# Substitutions in a minibinder against a GNAT acetyltransferase

The target is a GNAT family acetyltransferase from Solobacterium.

Target sequence: MKVRKGSNMDRIETERLILRKFEFSDKDGLFEIMSDEQTSLDDGGYHASKSQDKQYLALMEILCKQQRFSIILKENQKMIGMINLQDDDRAVSSYELGFVMNPSYRRKGYTYEAVQALINYYFEHDLVQMFSVSCFPYNKASQKLIEKLGFVYEGKEHKGLHHAVYGPIDLLCYYKDRDE

Starting minibinder: MTEIEKELKKEASELMDELLELAEKLKNPSMHFAFQLLSFIGEINKGNEEQLKKLIVEHKKYIEKQQ

In silico complex, binder last:
Amino acid sequence: MKVRKGSNMDRIETERLILRKFEFSDKDGLFEIMSDEQTSLDDGGYHASKSQDKQYLALMEILCKQQRFSIILKENQKMIGMINLQDDDRAVSSYELGFVMNPSYRRKGYTYEAVQALINYYFEHDLVQMFSVSCFPYNKASQKLIEKLGFVYEGKEHKGLHHAVYGPIDLLCYYKDRDE
Amino acid sequence: MTEIEKELKKEASELMDELLELAEKLKNPSMHFAFQLLSFIGEINKGNEEQLKKLIVEHKKYIEKQQ
């Protein structure tokens, strides 16, 4: 996989994908991804709602200011997924990864291609010393992907998240250090 | 819509404004938090008395944890 970067932009190109900052125009693509019932369950059980009201639009603007990247398929310019870099409290510089893929575009290697490229970019540019990631114990597909990306299992956070449907649920936790 | 539902929707909307202020202060919150807020906006618009009461309690607890 090869990564290309724009000199003043958070843009990463791969063979089939473009990763760029989440933009307000991506709100409908995000809704499409998150209206899928299983996708909502795998992220915590909250169903995304589409609206035109003032609070919805304000939330979309806030989301654009944070460390989120849209995964764009070059073939048709469609937003097919998103990667979220969220704060964690490690002793070294790091982010926790979150990612989601449109169900129609799964099992084609896109998530691996996108997440690997973002990890490589951040490590090559000394933006973090490590990444973390977690998944639910029932989500075997995410566990396999996380392991394929080279993450190391570090333990289970007992009742680490309050799931909207299942109640308190454990999180399987992983890390990946930058190779020096 | 009942008078109680009107008051609960007003309370939920004011709580949503507090959550938006919190979301703006957080540097990089989780994807889960973003989806929680998207869901809450939808539930304010369509929730009945029972649903609105539960949502208000749940999200007040969340804000208190962030103190």

All structures here are computed, and every verdict on binding is predicted from their interfaces rather than measured.

## Round 1: Met16 to Tyr, Glu24 to Met, Ser30 to Arg

The binder's Met16 rests on target Gln55, its Glu24 touches target Ile62 and forms a salt bridge with Lys65, and its Ser30 sits loosely near target Gln86. What happens when all three change?

Prediction: The variant ranks far lower than the starting design, the current lead. It has no reliable docked position, so no single substitution can be blamed.

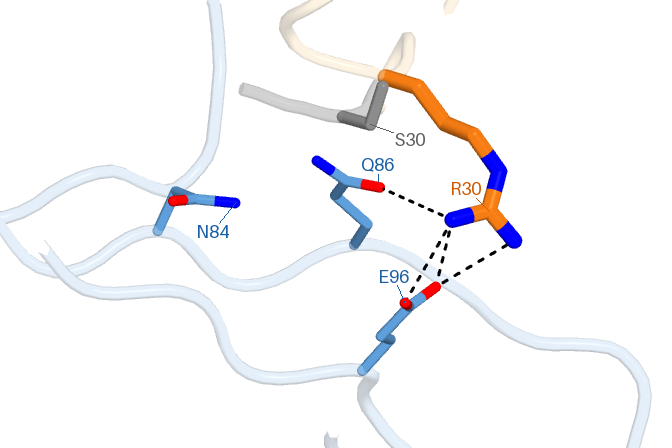
Ser30 to Arg near target Asn84, Gln86 and Glu96, with the old side chain gray, the new one orange and target residues blue. Each close-up shows one of several predicted models, with close polar atoms joined by dashes; the text goes by what most predictions agree on, which may be fewer bonds.

## Round 2: Asn28 to Leu, Phe35 to Glu, Leu37 to Phe

Binder Asn28 hydrogen-bonds to target Gln67 and Asp87. Binder Phe35 meets target Leu30, Met34 and Asp43, and binder Leu37 meets target Leu59. How does this exchange of polar and nonpolar groups fare?

Prediction: A much weaker binder is expected, with no dependable placement. Leucine's side chain cannot hydrogen-bond, and glutamate would put a negative charge near target Asp43. Either could contribute, as could the added bulk at 37.

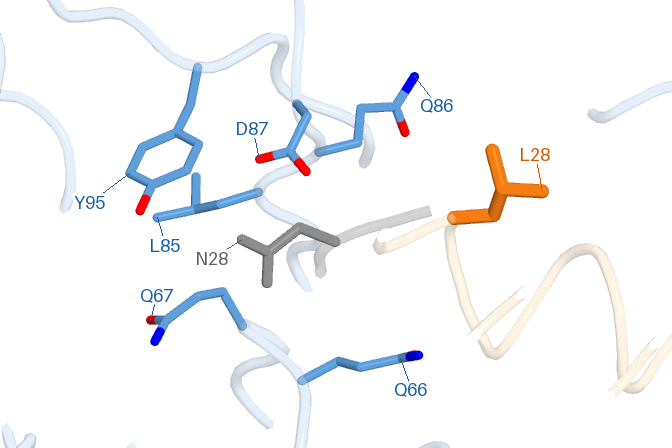
Asn28 to Leu, overlaid on the earlier pose, near target Gln67, Gln86 and Asp87.

## Round 3: Leu26 to Gln, Met31 to Leu, Phe35 to Ile

Binder Leu26 grazes target Gln66, while binder Met31 lies among target Asp43, Met82, Asn84, Phe99 and Val100. Binder Phe35 again starts against target Met34 and its neighbors. What do glutamine and two branched side chains do here?

Prediction: This design ranks lower. Leu31 misses target Phe99, Ile35 touches only target Met34 and Tyr46, and binder Asn28 loses some contact with target Asp87. The branched residues may fill the site less well, though their effects cannot be separated.

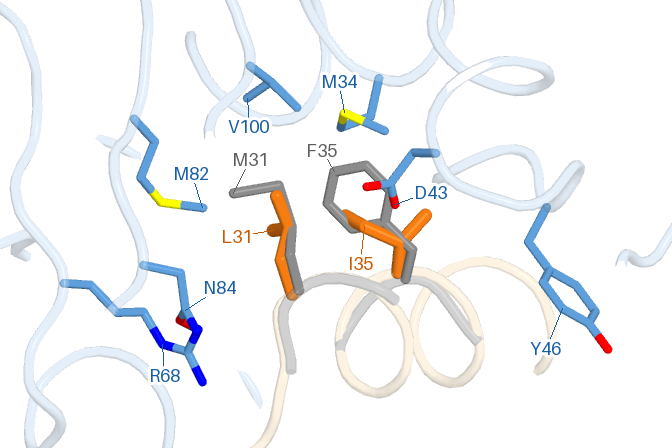
Met31 to Leu and Phe35 to Ile among target Met34, Asp43, Tyr46 and Met82.

## Round 4: Lys27 to Ser

Lys27, in the binder's first loop, only skims target Gln66 and Asp87. Does its long, charged side chain matter?

Prediction: The ranking is essentially unchanged, and the current lead stays. Serine skims the same residues, suggesting that the lysine side chain contributes little.

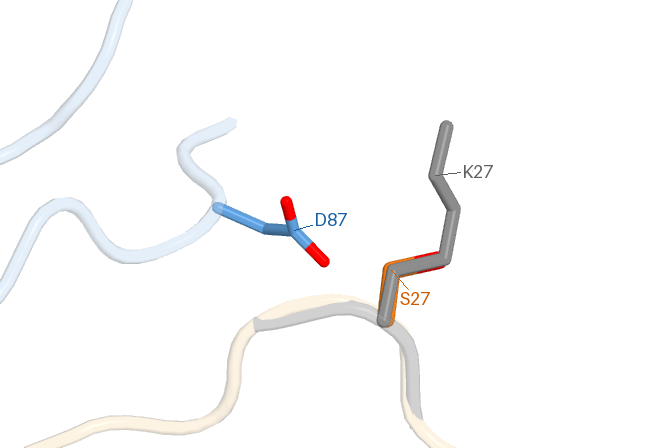
Lys27 to Ser beside target Asp87.

## Round 5: Leu20 to Met, Glu24 to Tyr, Asn45 to Tyr

Binder Leu20 nestles against target Gln55, Leu59 and Ile62, binder Glu24 pairs with target Lys65, and binder Asn45 hydrogen-bonds to target Asp53. How do methionine and two tyrosines compare?

Prediction: They rank far lower, and the model finds no trustworthy complex. The rings may crowd the interface, but the cause remains unresolved.

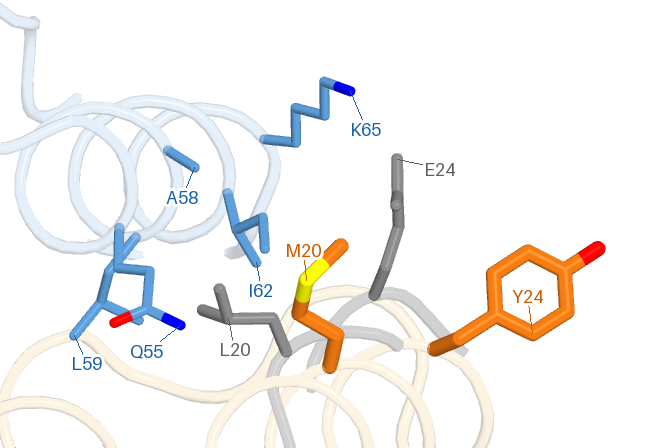
Leu20 to Met and Glu24 to Tyr, overlaid on the earlier pose, beside target Leu59, Ile62 and Lys65.

## Round 6: Asn28 to Gln

Binder Asn28 bonds to the backbone of target Gln67 and to Asp87. Glutamine carries the same amide one carbon farther out. Are the two interchangeable?

Prediction: The variant is expected to be a far weaker binder. Gln28 leans on target Gln66 and Gln86 without the old hydrogen bonds. This site probably needs the amide at asparagine's exact reach.

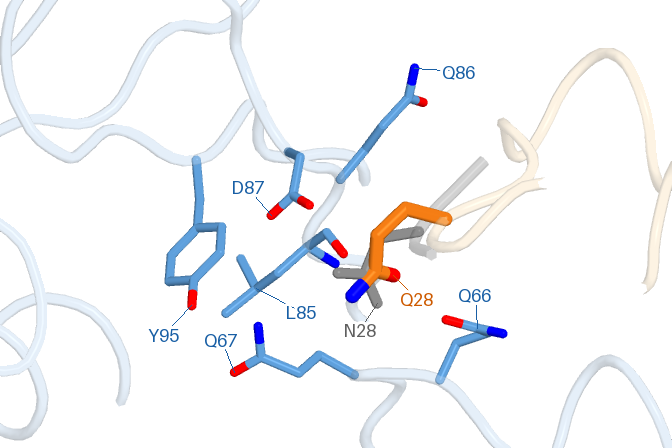
Asn28 to Gln among target Gln66, Gln67, Gln86 and Asp87.

## Round 7: Leu20 to Arg

Leu20, on the binder's first helix, covers target Gln55, Leu59 and Ile62. What does arginine do in its place?

Prediction: The design drops far down the ranking and has no convincing bound arrangement. Burying a charge against the target's leucine and isoleucine is the likely cost.

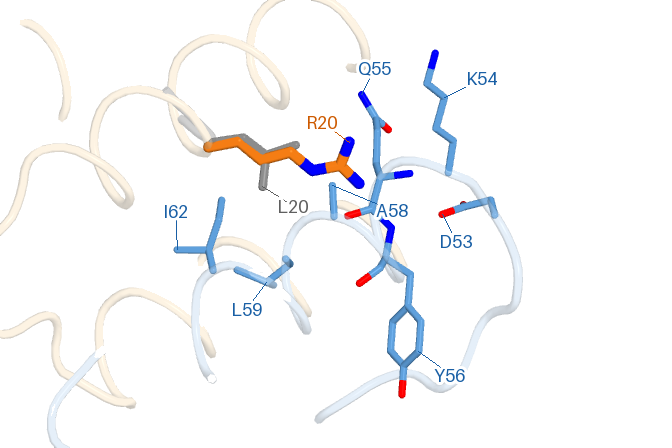
Leu20 to Arg, overlaid on the earlier pose, near target Gln55, Leu59 and Ile62.

## Round 8: Glu24 to Asp, Pro29 to Ala, Ser30 to Arg

Binder Glu24 pairs with target Lys65. Binder Pro29 touches target Gln66 and bonds through its backbone to Asn84, while binder Ser30 makes only glancing contact. Where does this combination land?

Prediction: It ranks far below the current lead. Asp24 keeps the salt bridge and Arg30 adds one with target Glu96, but binder Asn28 loses backbone hydrogen bonds to target Asp87. Ala29 bonds to target Arg68 instead of Asn84. A disturbed loop may outweigh the new charge pair.

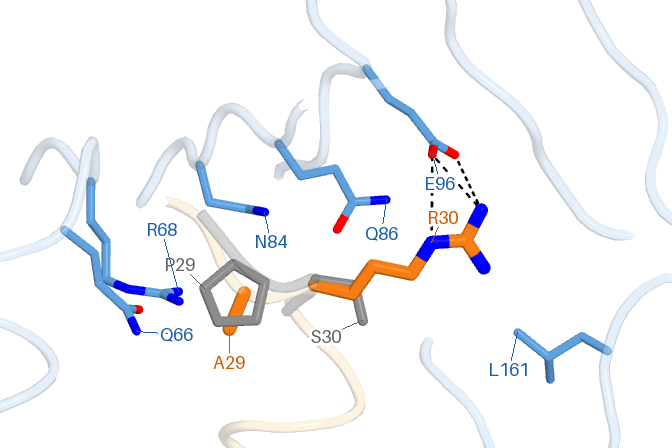
Pro29 to Ala and Ser30 to Arg near target Arg68, Asn84, Gln86 and Glu96.

## Round 9: Glu24 to Lys, Pro29 to Ala, Ala34 to Phe

Binder Glu24 and Pro29 start with those same contacts, and Ala34, on the binder's second helix, touches only target Leu63. What follows from reversing a charge, removing a proline and adding a ring?

Prediction: A stronger binder is expected, and all three substitutions enter the current lead. Lys24 gives up the salt bridge, but Ala29's backbone bonds to target Gln66, Arg68 and Asn84. Phe34 reaches target Leu59, Ile62, Leu63, Gln66 and Arg68. Fuller packing and the backbone NH that proline lacks may both help, but neither is tested alone.

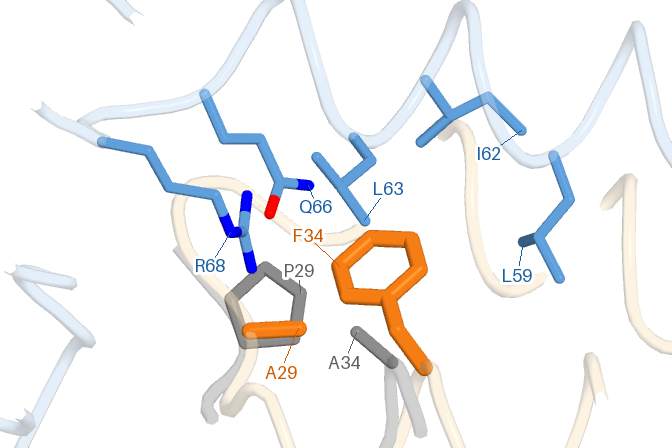
Ala34 to Phe and Pro29 to Ala near target Leu59, Leu63, Gln66 and Arg68.

## Round 10: Leu38 to Ser

In the current lead, binder Leu38 sits among target Phe31, Ala48, Tyr56 and Leu59. How does a small polar residue suit this spot?

Prediction: Serine ranks lower. It bonds to the backbone of target Ser49, which apparently cannot repay the lost hydrophobic contact.

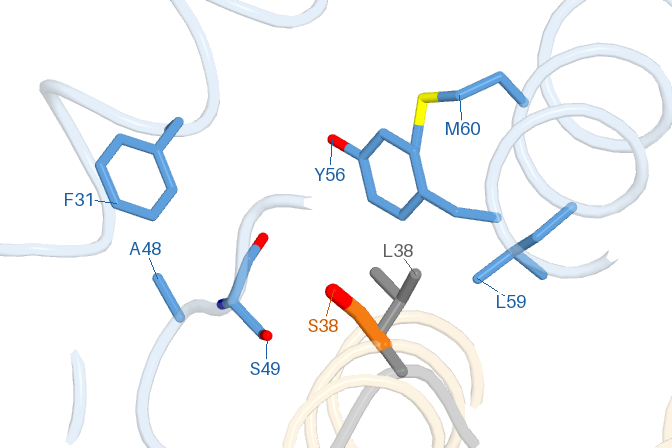
Leu38 to Ser among target Phe31, Ala48, Ser49, Tyr56 and Leu59.

## Round 11: Leu38 to Lys

Lysine offers a long carbon chain with a charged tip. Can it stand in for binder Leu38 against target Phe31, Tyr56 and Leu59?

Prediction: This variant is expected to bind much more weakly and cannot be placed reliably. Together with serine, it suggests that the pocket prefers a nonpolar occupant.

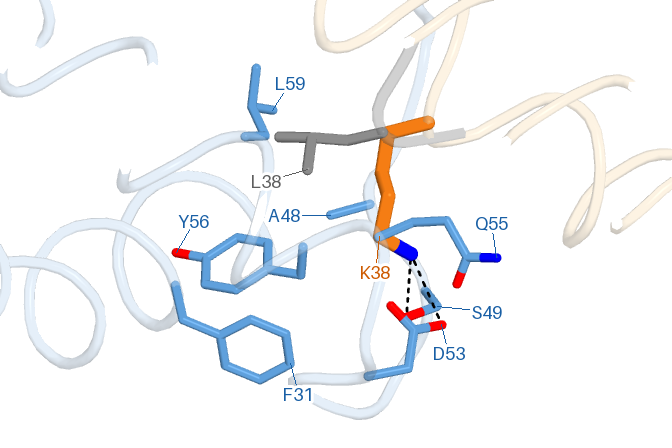
Leu38 to Lys, with target Phe31, Ala48, Tyr56 and Leu59 around it.

## Round 12: Phe34 to Ile

The binder's Phe34 spreads across target Leu59, Ile62, Leu63, Gln66 and Arg68. What happens with a smaller, branched hydrophobe?

Prediction: Isoleucine ranks higher and joins the current lead. It touches just target Met34 and Leu63. Binder Leu20 regains target Ile62, and binder Asn28 trades some bonding to target Asp87 for the Leu85 backbone. The compact side chain may let its neighbors settle better despite touching less itself.

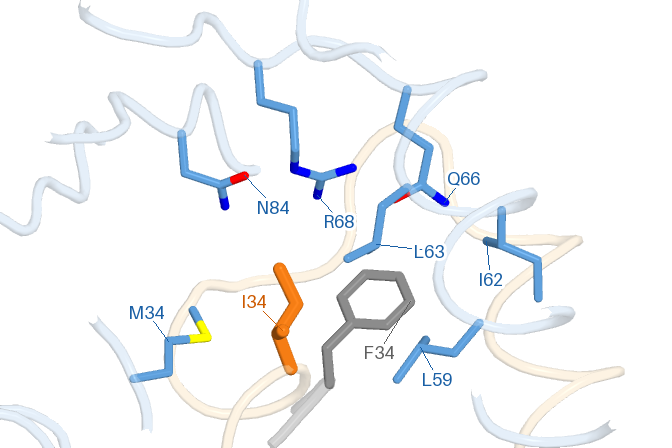
Phe34 to Ile near target Met34, Ile62, Leu63 and Arg68.

## Round 13: Phe35 to Met

Binder Phe35 now lies against target Met34, Thr39, Ser40 and Asp43. Does a flexible hydrophobe serve as well as a ring?

Prediction: Methionine is expected to make a weaker binder. It keeps target Met34 and adds Ala48 but leaves the others, and binder Met31 loses target Phe99. The broad, rigid ring probably fits this surface better.

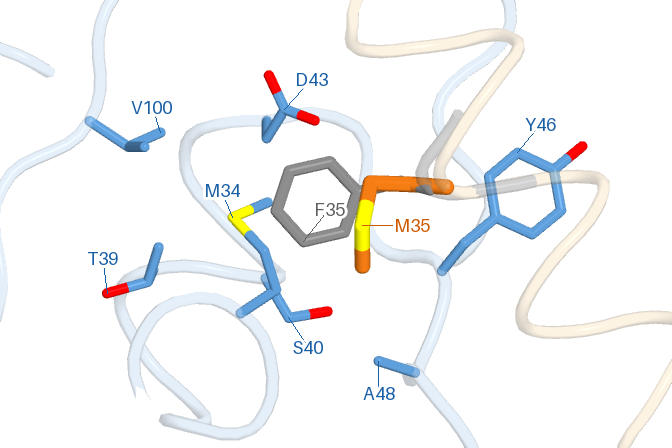
Phe35 to Met near target Met34, Thr39, Ser40, Asp43 and Ala48.

## Round 14: Ile34 to Phe, Phe35 to Met, Val57 to Ala

Binder Ile34 and Phe35 both touch target Met34, whereas Val57, on the binder's third helix, has no lasting target contact. What if the ring moves from 35 to 34 while 57 shrinks?

Prediction: The combination ranks lower. Phe34 recovers its broad contacts, Met35 touches only target Met34, and Ala57 stays clear of the target. This agrees with the single substitutions at 34 and 35 and leaves the role of 57 unknown.

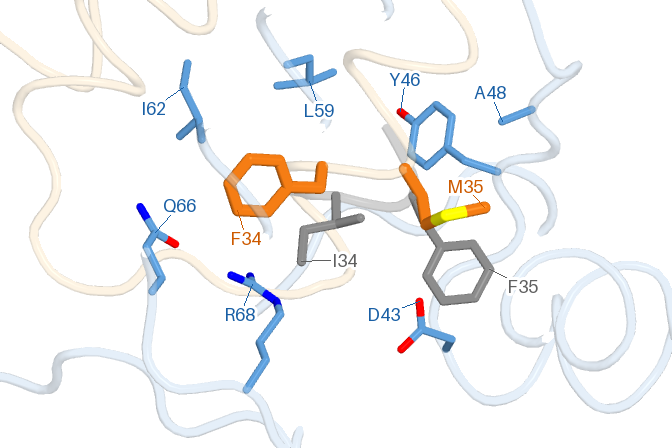
Ile34 to Phe and Phe35 to Met near target Asp43, Leu59, Ile62 and Arg68.

## Round 15: Phe35 to Met, Leu38 to Ser, Asn45 to Pro

Binder Phe35 and Leu38 both rest on target Met34, and binder Asn45 hydrogen-bonds to target Ser51 and Asp53. How do three substitutions along one helix add up?

Prediction: The result ranks far lower. Met35 covers less, Ser38 hardly reaches the target, and Pro45 makes no stable contact. The first two each ranked lower alone, and proline may also distort the helix.

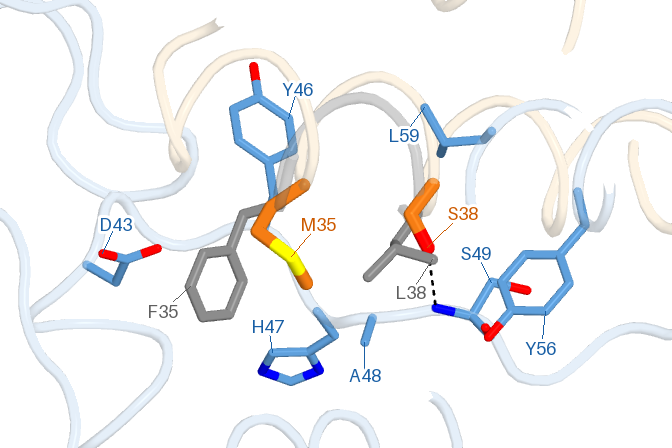
Phe35 to Met and Leu38 to Ser near target Asp43, Ala48, Tyr56 and Leu59.

## Round 16: Asp17 to Asn, Lys24 to Glu, Ala29 to Ile

Binder Asp17 hydrogen-bonds to target Gln55, binder Lys24 touches target Ile62, and binder Ala29 bonds through its backbone to target Gln66, Arg68 and Asn84. What do two charge changes and a bulkier loop residue bring?

Prediction: The variant ranks about level, so the current lead stands. Asn17 and Ile29 keep the hydrogen bonds, Ile29 adds contact with target Leu63, and Glu24 restores the salt bridge to target Lys65. Binder Asn28 loses target Leu85, so gains and losses may cancel.

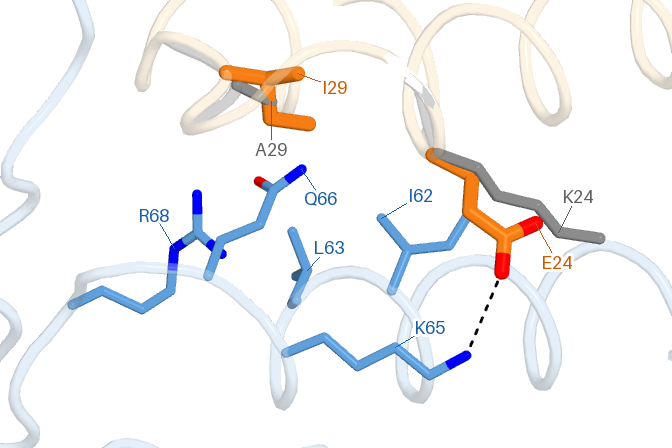
Ala29 to Ile and Lys24 to Glu near target Ile62, Leu63, Lys65 and Gln66.

## The final design

The best design comes from round 12 and carries Glu24 to Lys, Pro29 to Ala and Ala34 to Ile. It ranks far higher than the start, with a confidently predicted interface.

Final sequence: MTEIEKELKKEASELMDELLELAKKLKNASMHFIFQLLSFIGEINKGNEEQLKKLIVEHKKYIEKQQ

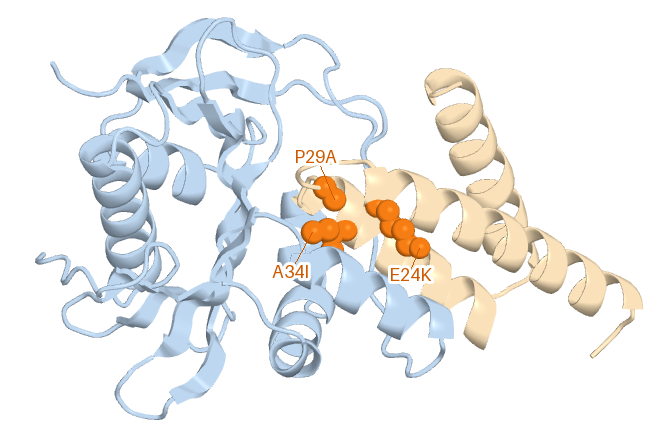
The final complex, with the target pale blue, the binder pale orange and side chains that differ from the start as orange spheres.

## What this target wants

The predictions favor a hydrophobic core on the binder: Leu20 against target Leu59 and Ile62, compact Ile34 against target Leu63, aromatic Phe35 between target Met34 and Asp43, and Leu38 beside target Tyr56. Binder Met31 also reaches target Phe99, though it is never varied alone.

In the binder's loop, they favor the short amide of Asn28, with position 29 bonding through its backbone. Position 27 accepts serine, and a salt bridge from 24 appears optional.

The predictions argue against charge at binder positions 20 and 38, serine at 38, a longer amide at 28, and replacing the ring at 35.